# Reading an Antibody Interface on an ANTAR Domain

## The starting design and how it sits

The target is an ANTAR domain-containing protein from Nocardia; ANTAR domains are best known for binding RNA.

Target sequence: MIEQAKGVLMWMYGLNAEQAFKVLVWRSQDANIKLRDIAAQVIEDLRLLPPPDPKTSAVFDHLLLNGHERLVCDHESRSAARLDLQ

The binder is an antibody Fv, one heavy-chain and one light-chain variable domain, with each chain numbered sequentially from its own first residue.

Starting design: VH: QVQLVQSGAEVKKPGASVKVSCKASGYSLLDDGINWVRQATGQGLEWMGGMDALLGYAGYAQKFQGRVTMTTNTAISTAYMELSSLRSEDTAVYYCVREVLYIEDDRVSFYLDPWGQGTLVTVSS VL: QSVLTQPPSASGTPGQRVTISCSGSSSKIEYYAISWYQQLPGTAPKLLIYSNNKRPSGVPDRFSGSKSGTSASLAIGGLQSEDEADYYCAALLGRLGGGFVFGGGTRLTVL

Co-folded model of the target and the binder:
């Protein structure tokens, strides 16, 4: 749960993992609520957000489905490193 | 070995500003924040504020809000506390201290260790 | 207004057990961890106890802490002359909120 919440904060705010963890830690201490419960609330509250627009989802689908290709030999990784940005 | 070494004593007139430095060794200022605590002669400890370089956040005690600025230069491992519009009641020893995170039973807290040696700031006419 | 209240002084003779109290003025203190700091004459404070009852490495086991509700206590067993110092309790009320607060301190005299 904590690692899941860190991942959300990392993407949403452009934080690195250490920064994301410290945000959760500070909110936990400030509210006097267990760290796991703060993290669970972050994940639960994602359901209050609208779904991503179709274009964003399509870009992510491509990244996800072809990510293994960026881990293998040079020619394939070069193609896969480009993102189609708006 | 974690160590905090502060700049030397200062004598100031009322209305001036003072900037105290605190050089950290044995750890990175990106790992743990620095707090500032002062103590007037014969008096208790008074928390002034804290600075976290990783998050870029400084929080100040309400009493000092508007007069204090806490910063860091992580390249030289040094934290700074600047107090402006000095008054005679600001005469005190100023300590920097590392805040250390711990988690127990999934609850988060911090303690203060180690402390710098202190910097005497005297405000007089 | 004091958030943490300590007696201004305490005393004992070598070998005795002495306790120093720390009373919170708010129910919030029940939920926050207490730390204790020793300040020998002319020196910076030193961490003695954290998380209510934990000793950092290097602190003798004759120092112990406890907390019940909004009250905390530091106990010093086998009192020694070098224990003559000021003792402060502290709590972190909120990293974004109230910050650290210290008790007024207790001056321990060893007779």
């Amino acid at each position: 749960m904590i690692e899941q919440a860190k991942g959300v904060l990392m993407w949403m705010y452009g934080l690195n993992a250490e920064q994301a963890f410290k945000v959760l830690v500070w909110r936990s201490q400030d509210a006097n609520i267990k760290l796991r419960d703060i993290a669970a609330q972050v994940i639960e509250d994602l359901r209050l957000l609208p779904p991503p627009d179709p274009k964003t989802s399509a870009v992510f689908d491509h990244l996800l489905l072809n990510g293994h290709e960026r881990l293998v030999c040079d020619h394939e990784s070069r193609s896969a490193a480009r993102l189609d940005l708006q | 070995q974690v160590q905090l070494v502060q700049s030397g004593a200062e004598v100031k007139k009322p209305g001036a500003s003072v900037k105290v430095s605190c050089k950290a060794s044995g750890y990175s200022l990106l790992d743990d924040g620095i707090n500032w605590v002062r103590q007037a002669t014969g008096q208790g400890l008074e928390w002034m504020g804290g600075m976290d370089a990783l998050l870029g956040y400084a929080g100040y005690a309400q009493k000092f809000q508007g007069r204090v600025t806490m910063t860091t230069n992580t390249a030289i491992s040094t934290a700074y506390m600047e107090l402006s519009s000095l008054r005679s009641e600001d005469t005190a020893v100023y300590y920097c201290v590392r805040e250390v995170l711990y988690i127990e039973d999934d609850r988060v807290s911090f303690y203060l260790d180690p402390w710098g040696q202190g910097t005497l700031v005297t405000v007089s006419s | 207004q004091s958030v943490l209240t300590q007696p201004p002084s305490a005393s004992g003779t070598p070998g005795q057990r002495v306790t120093i109290s720390c009373s919170g003025s708010s129910s919030k203190i029940e939920y926050y961890a207490i730390s204790w700091y020793q300040q020998l004459p002319g020196t910076a404070p030193k961490l003695l106890i954290y998380s209510n009852n934990k000793r950092p490495s290097g602190v003798p086991d004759r120092f112990s802490g406890s907390k019940s509700g909004t009250s905390a206590s530091l106990a010093i067993g086998g009192l020694q002359s070098e224990d003559e110092a000021d003792y402060y309790c502290a709590a972190l009320l909120g990293r974004l909120g109230g910050g650290f607060v210290f008790g007024g301190g207790t001056r321990l005299t060893v007779l």

Every structure and every outcome here is computed: the binding changes are forecasts, not laboratory measurements.

In the starting model, the heavy chain covers a target helix. Heavy-chain D52 forms a salt bridge with target K22, while heavy-chain L54 and L55 rest nearby on Q19 and K22. Heavy-chain L101, V108 and F110 meet the helix around V25. Further along, heavy-chain R107 and D106 reach target N32, K34 and R36, with D106 salt-bridged to R36. The light chain borders W26, Q29, D30 and N32. Each variant below changes the baseline, meaning the best design so far.

## Light-chain F100→W

Light-chain F100 sits in CDR-L3 but has no steady contact with the target. What happens when one large aromatic residue replaces another here?

Prediction: the variant outperforms the starting design in silico and becomes the baseline. W100 still makes no steady target contact. Heavy-chain L55 gains contact with target V23, but a few light-chain and D106 contacts disappear. The contacts do not explain the gain; an indirect effect is possible.

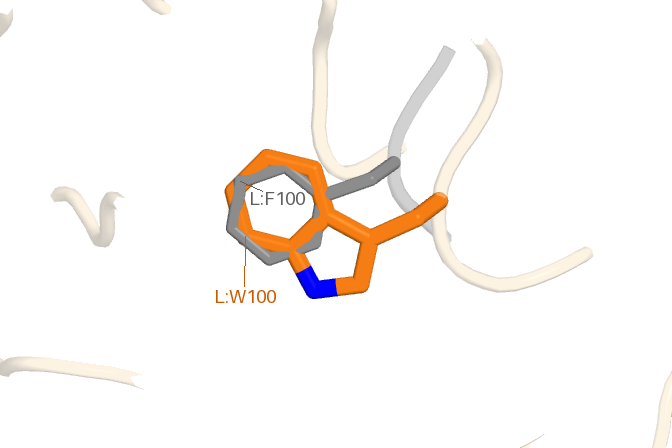
Light-chain F100→W in close-up, with the old side chain gray and the new one orange; no target residue is close enough to be drawn. Throughout, dashed lines are the polar contacts of just the one model drawn; the description keeps to bonds found in a majority of the models.

## Heavy-chain D106→S + light-chain L96→F

Heavy-chain D106, in CDR-H3, lies against target K34 and R36, pairs backbone to backbone with L35, and forms a salt bridge with R36. Light-chain L96, in CDR-L3, only grazes D30. Can a small polar residue replace the acid while a ring replaces the leucine?

Prediction: binding is roughly unchanged, so the baseline stays. S106 loses the salt bridge but keeps the backbone pairing, and its side chain hydrogen-bonds to the backbone of L35 and R36. F96 now covers W26. Neighboring heavy-chain D105 also forms salt bridges with K34 and R36, which may offset the lost charge.

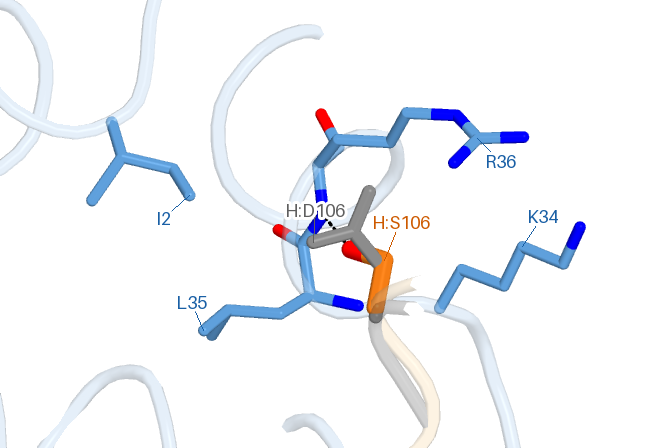
Heavy-chain D106→S beside target K34, L35 and R36.

## Heavy-chain L54→A + light-chain L92→I

Heavy-chain L54, in CDR-H2, rests on target E18, Q19 and K22, and its backbone hydrogen-bonds to Q19. Light-chain L92, in CDR-L3, touches Q29 and hydrogen-bonds to it through its backbone. Do smaller or reshaped aliphatic side chains serve as well?

Prediction: the variant comes out behind the baseline, which is kept. Both backbone hydrogen bonds survive, but A54 touches only K22 with its side chain, and I92 loses its side-chain contact with Q29. Lost nonpolar surface is a likely reason, though the pair cannot show which mutation matters more.

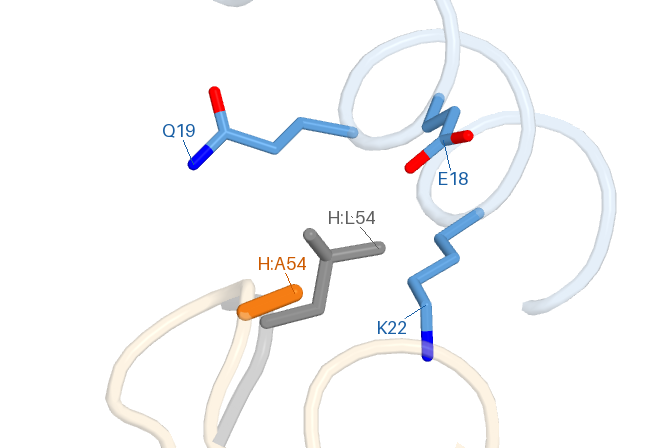
Heavy-chain L54→A beside target E18, Q19 and K22.

## Heavy-chain L55→F

Heavy-chain L55, in CDR-H2, sits against target Q19, K22, V23 and W26. Would an aromatic ring use this surface better?

Prediction: the variant is predicted to bind more weakly, and the baseline stands. F55 touches the same four residues, yet its neighbors lose contacts: D31 its backbone hydrogen bond to K22, D52 its packing against K22, and Y57 its contact with W26. The larger side chain may disturb the surrounding fit.

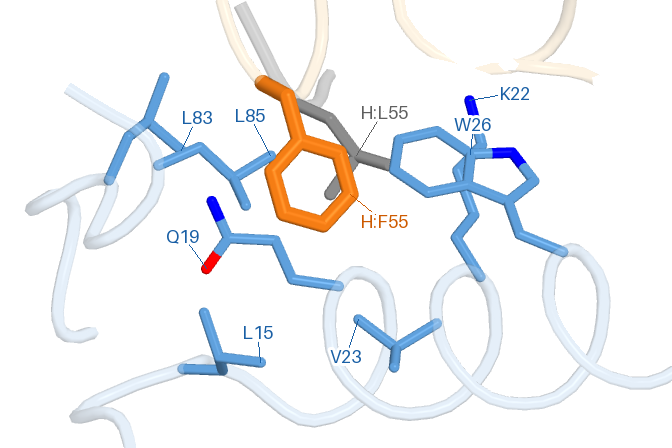
Heavy-chain L55→F beside target Q19, K22, V23 and W26, with the old binder laid onto the new pose.

## Heavy-chain R107→W + light-chain R95→H

Heavy-chain R107, in CDR-H3, hydrogen-bonds through its side chain to the backbone of target N32 and lies against K34. Light-chain R95, in CDR-L3, covers W26 and hydrogen-bonds to D30 through its backbone. What follows when both arginines become aromatic residues?

Prediction: the effect is positive, and both mutations join F100→W in the baseline. W107 spreads over N32, I33 and K34. H95 keeps its earlier contacts and adds side-chain hydrogen bonds to W26 and D30. Removing a positive charge beside K34 plausibly helps, but the two mutations' shares cannot be separated.

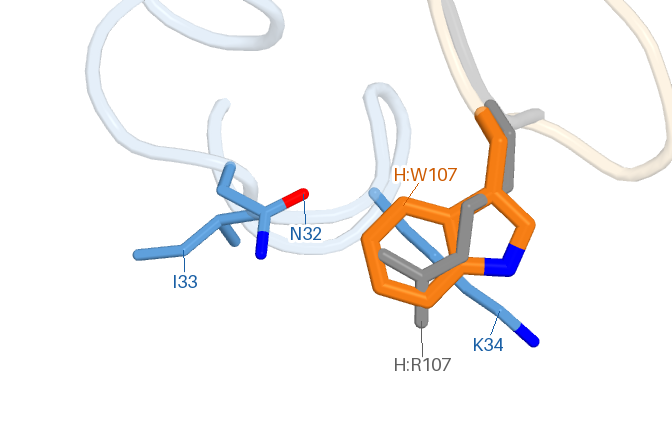
Heavy-chain R107→W beside target N32, I33 and K34.

## Heavy-chain D32→N

Heavy-chain D32, in CDR-H1, comes only marginally near target K22. Does its negative charge matter?

Prediction: there is no clear change, and the baseline is retained. N32 stays just as peripheral. Neighboring D31 loses its backbone hydrogen bond to K22, while light-chain L96 gains contact with W26. With so little direct contact, the lost charge probably counts for little.

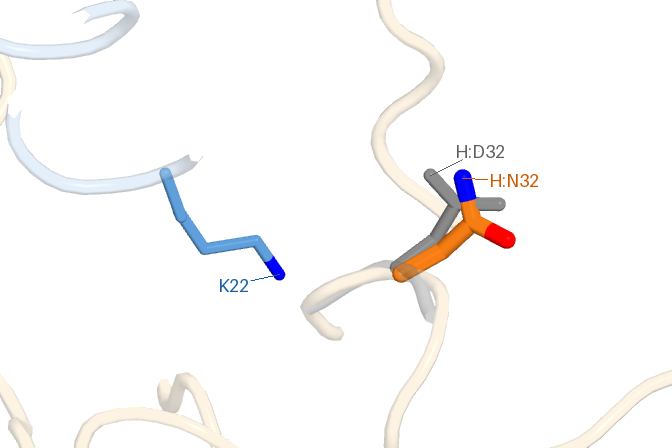
Heavy-chain D32→N near target K22.

## Light-chain L92→V + light-chain H95→Y

Light-chain L92 touches target Q29 and hydrogen-bonds to it through its backbone. Light-chain H95 covers W26 and hydrogen-bonds to W26 and D30. Can a shorter aliphatic residue and a bulkier aromatic one take over?

Prediction: this variant underperforms in silico, leaving the baseline in place. V92 keeps only the backbone hydrogen bond, and Y95 loses the side-chain hydrogen bonds while still covering W26. Some heavy-chain contacts with K22 and W26 also go. Lost polar contacts at position 95 may contribute, but the mutations are not tested apart.

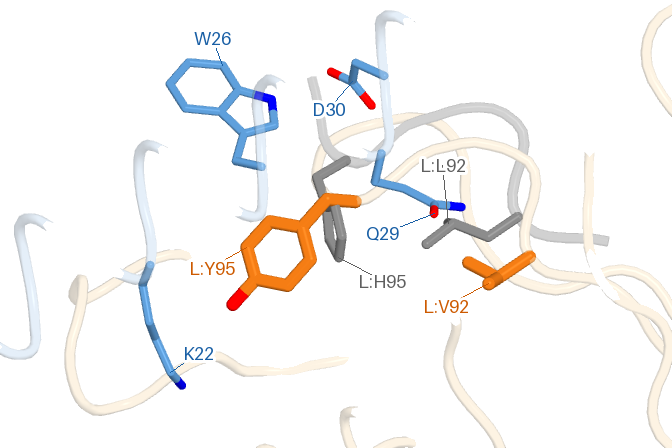
Light-chain L92→V and H95→Y beside target K22, W26, Q29 and D30.

## Heavy-chain D31→Q

Heavy-chain D31, in CDR-H1, hydrogen-bonds to target K22 through its backbone. Does swapping its acidic side chain for a neutral one alter binding?

Prediction: the variant is about level with the baseline, which does not change. Q31 keeps the same hydrogen bond. Because the backbone makes this contact, the side chain's identity probably matters little.

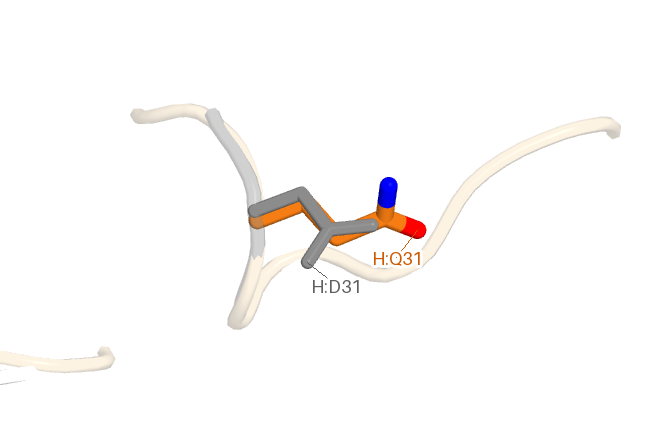
Heavy-chain D31→Q in close-up; no target residue is close enough to be drawn.

## Heavy-chain L54→F

Heavy-chain L54 again lies against target E18, Q19 and K22, with its backbone hydrogen-bonded to Q19. Is there room for a ring?

Prediction: the mutation is predicted to diminish binding by a large margin, so leucine remains in the baseline. F54 keeps the hydrogen bond and its contacts with E18 and Q19, but loses K22. The ring's bulk may suit this spot poorly, although the contact change looks small beside the size of the predicted drop.

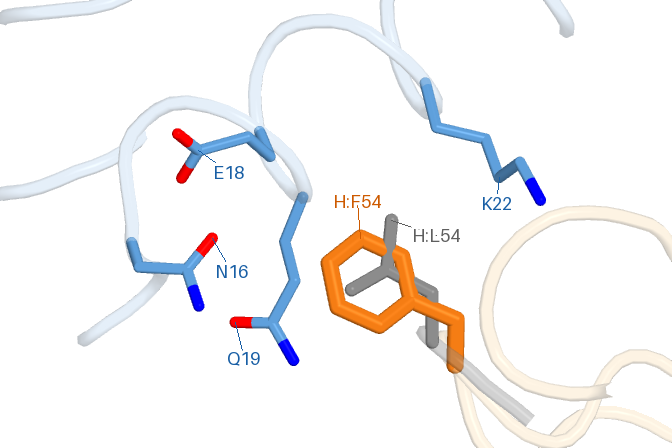
Heavy-chain L54→F beside target N16, E18, Q19 and K22.

## Heavy-chain S109→I

Heavy-chain S109, in CDR-H3, only skirts target Q29. Does a larger, greasy side chain find anything to hold?

Prediction: binding hardly moves, and the baseline is unchanged. I109 remains at the margin of Q29, while light-chain L96 gains contact with W26. Added nonpolar surface probably brings little when it meets so little of the target.

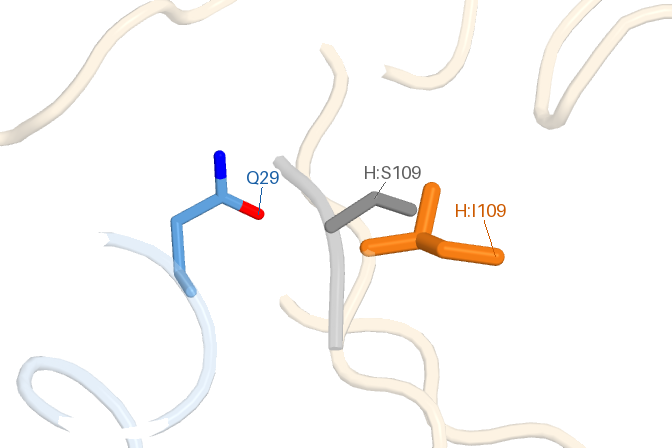
Heavy-chain S109→I near target Q29.

## Light-chain Y31→G

Light-chain Y31, in CDR-L1, rests against target N32. What is lost if the whole side chain goes?

Prediction: the result is nearly neutral, and Y31 stays in the baseline. G31 hydrogen-bonds to N32 through its backbone, while heavy-chain W107 loses contact with that same residue. The new hydrogen bond may compensate for the missing ring.

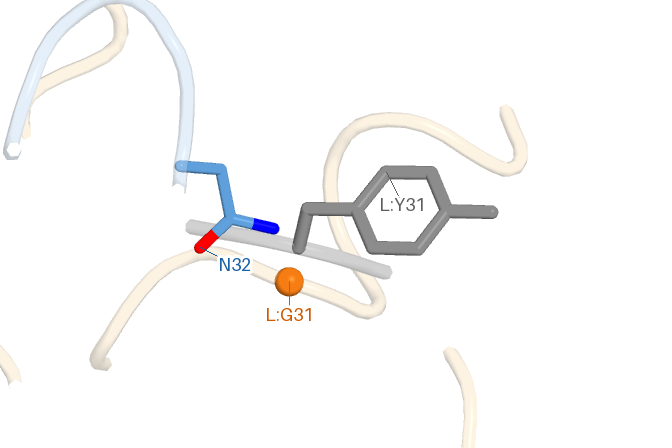
Light-chain Y31→G beside target N32.

## Heavy-chain L101→M + heavy-chain D105→N

Heavy-chain L101, in CDR-H3, sits on target V25. Heavy-chain D105, also in CDR-H3, only brushes K34. Can both accept close relatives?

Prediction: the pair is about even with the baseline, which carries on. M101 still covers V25, and N105 remains marginal to K34. Methionine is also nonpolar and similar in size to leucine, which fits the small effect.

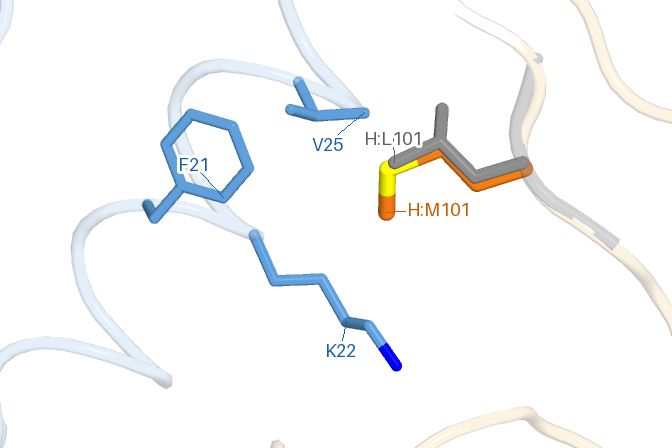
Heavy-chain L101→M beside target F21, K22 and V25.

## Light-chain L92→H

Light-chain L92 contacts target Q29 through both its side chain and a backbone hydrogen bond. Will a polar ring do instead?

Prediction: little changes, and the baseline holds. H92 keeps the backbone hydrogen bond but not the side-chain packing. Light-chain G97 gains a backbone hydrogen bond to D30, while H95 loses its side-chain one. The retained backbone contact may explain the tolerance.

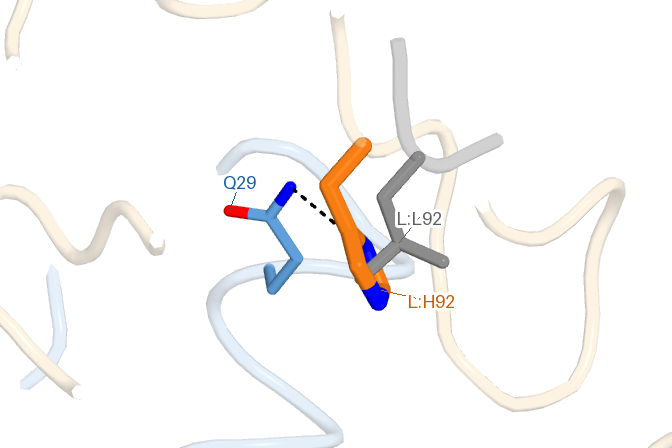
Light-chain L92→H beside target Q29.

## Heavy-chain L55→R + heavy-chain F110→Y

Heavy-chain L55 lies against target Q19, K22 and W26. Heavy-chain F110, in CDR-H3, covers V25 and Q29. What do a positive charge at one site and an added hydroxyl at the other do?

Prediction: the effect is negative, and neither mutation enters the baseline. R55 touches K22, V23 and W26 but loses Q19, while Y110 keeps Q29 and loses V25. Placing arginine beside positively charged K22 is a plausible cost, though the tyrosine may share the blame.

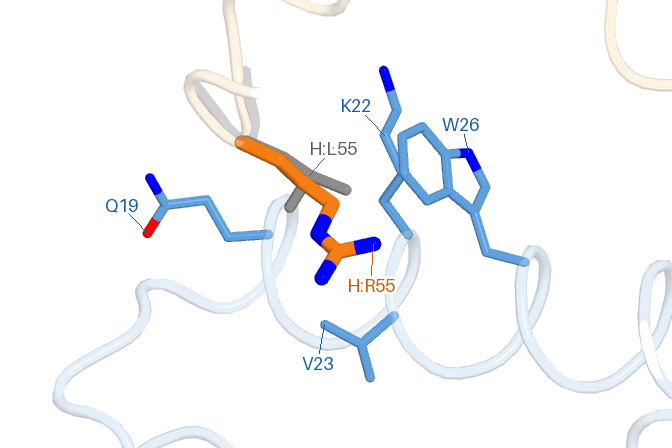
Heavy-chain L55→R beside target Q19, K22, V23 and W26.

## Heavy-chain L55→F + heavy-chain L101→F

Heavy-chain L55 sits on target Q19, K22 and W26, and heavy-chain L101 on V25. Do two rings together do better than two leucines?

Prediction: the double variant comes out behind, and the baseline keeps both leucines. F55 adds V23, and F101 adds F21, but D52 no longer packs against K22 and light-chain L96 loses its backbone hydrogen bond to D30. Extra bulk may again cost more nearby than it gains.

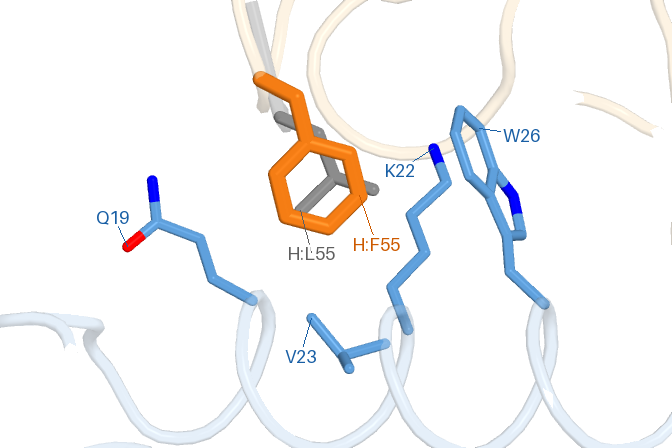
Heavy-chain L55→F beside target Q19, K22, V23 and W26.

## Heavy-chain D32→W + heavy-chain F110→S

Heavy-chain D32 remains marginal to target K22, while heavy-chain F110 covers V25 and Q29. Can a ring at the edge make up for one removed from CDR-H3?

Prediction: the variant is predicted to bind more weakly, so the baseline stands. W32 gains no real hold on K22. S110 hydrogen-bonds to Q29 but no longer covers V25, and light-chain L92 loses its backbone hydrogen bond. Loss of the aromatic surface is a likely contributor, but the mutations are not separated.

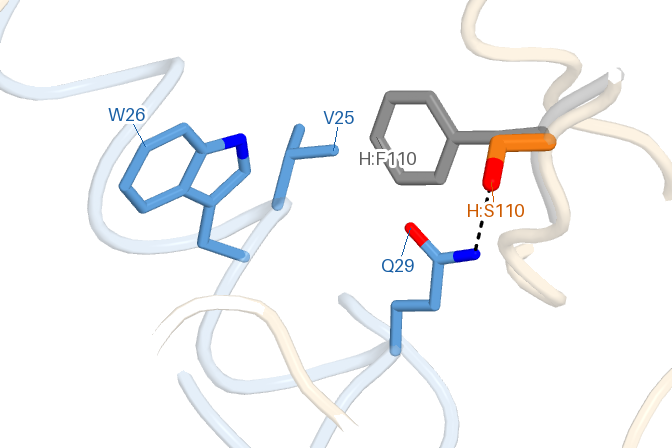
Heavy-chain F110→S beside target V25, W26 and Q29.

## The final design

The overall best is the starting design with light-chain F100→W, heavy-chain R107→W and light-chain R95→H. It is predicted to bind far more tightly than the start, with moderate confidence in its modelled interface.

Final design: VH: QVQLVQSGAEVKKPGASVKVSCKASGYSLLDDGINWVRQATGQGLEWMGGMDALLGYAGYAQKFQGRVTMTTNTAISTAYMELSSLRSEDTAVYYCVREVLYIEDDWVSFYLDPWGQGTLVTVSS VL: QSVLTQPPSASGTPGQRVTISCSGSSSKIEYYAISWYQQLPGTAPKLLIYSNNKRPSGVPDRFSGSKSGTSASLAIGGLQSEDEADYYCAALLGHLGGGWVFGGGTRLTVL

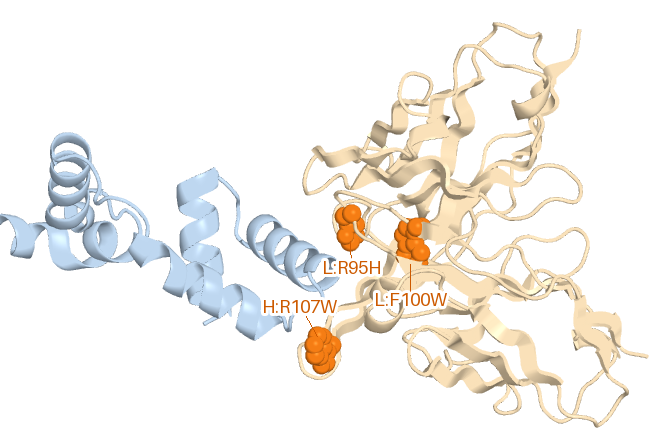
The whole final complex, with the target pale blue, the binder pale orange, and the side chains that differ from the start shown as orange spheres.

## What this target wants from a binder

The predictions favor a compact nonpolar patch on the helix around target Q19, K22 and W26. Leucine suits heavy-chain position 54: phenylalanine there fares far worse, and alanine fares worse as part of a pair. Leucine also looks best at heavy-chain 55, where phenylalanine fails both alone and in a pair, and arginine fails in a pair. Avoid extra bulk at both positions, and be wary of positive charge near K22.

Near target V25, nonpolar side chains appear suitable at heavy-chain 101 and 110. Methionine is tolerated at 101, and keeping phenylalanine at 110 is prudent, since both replacements fail alongside other mutations.

Around target N32 to K34, a broad aromatic residue at heavy-chain 107 looks promising. So does histidine at light-chain 95, beside W26 and D30, but their gain comes jointly. Heavy-chain D106 can become serine without clear loss, at least alongside light-chain L96→F.

Positions that touch the target through their backbone, or hardly at all, are more forgiving: heavy-chain D31→Q, D32→N and S109→I change little. Light-chain F100→W is the reminder that a helpful mutation need not touch the target, and that contacts alone do not always explain why.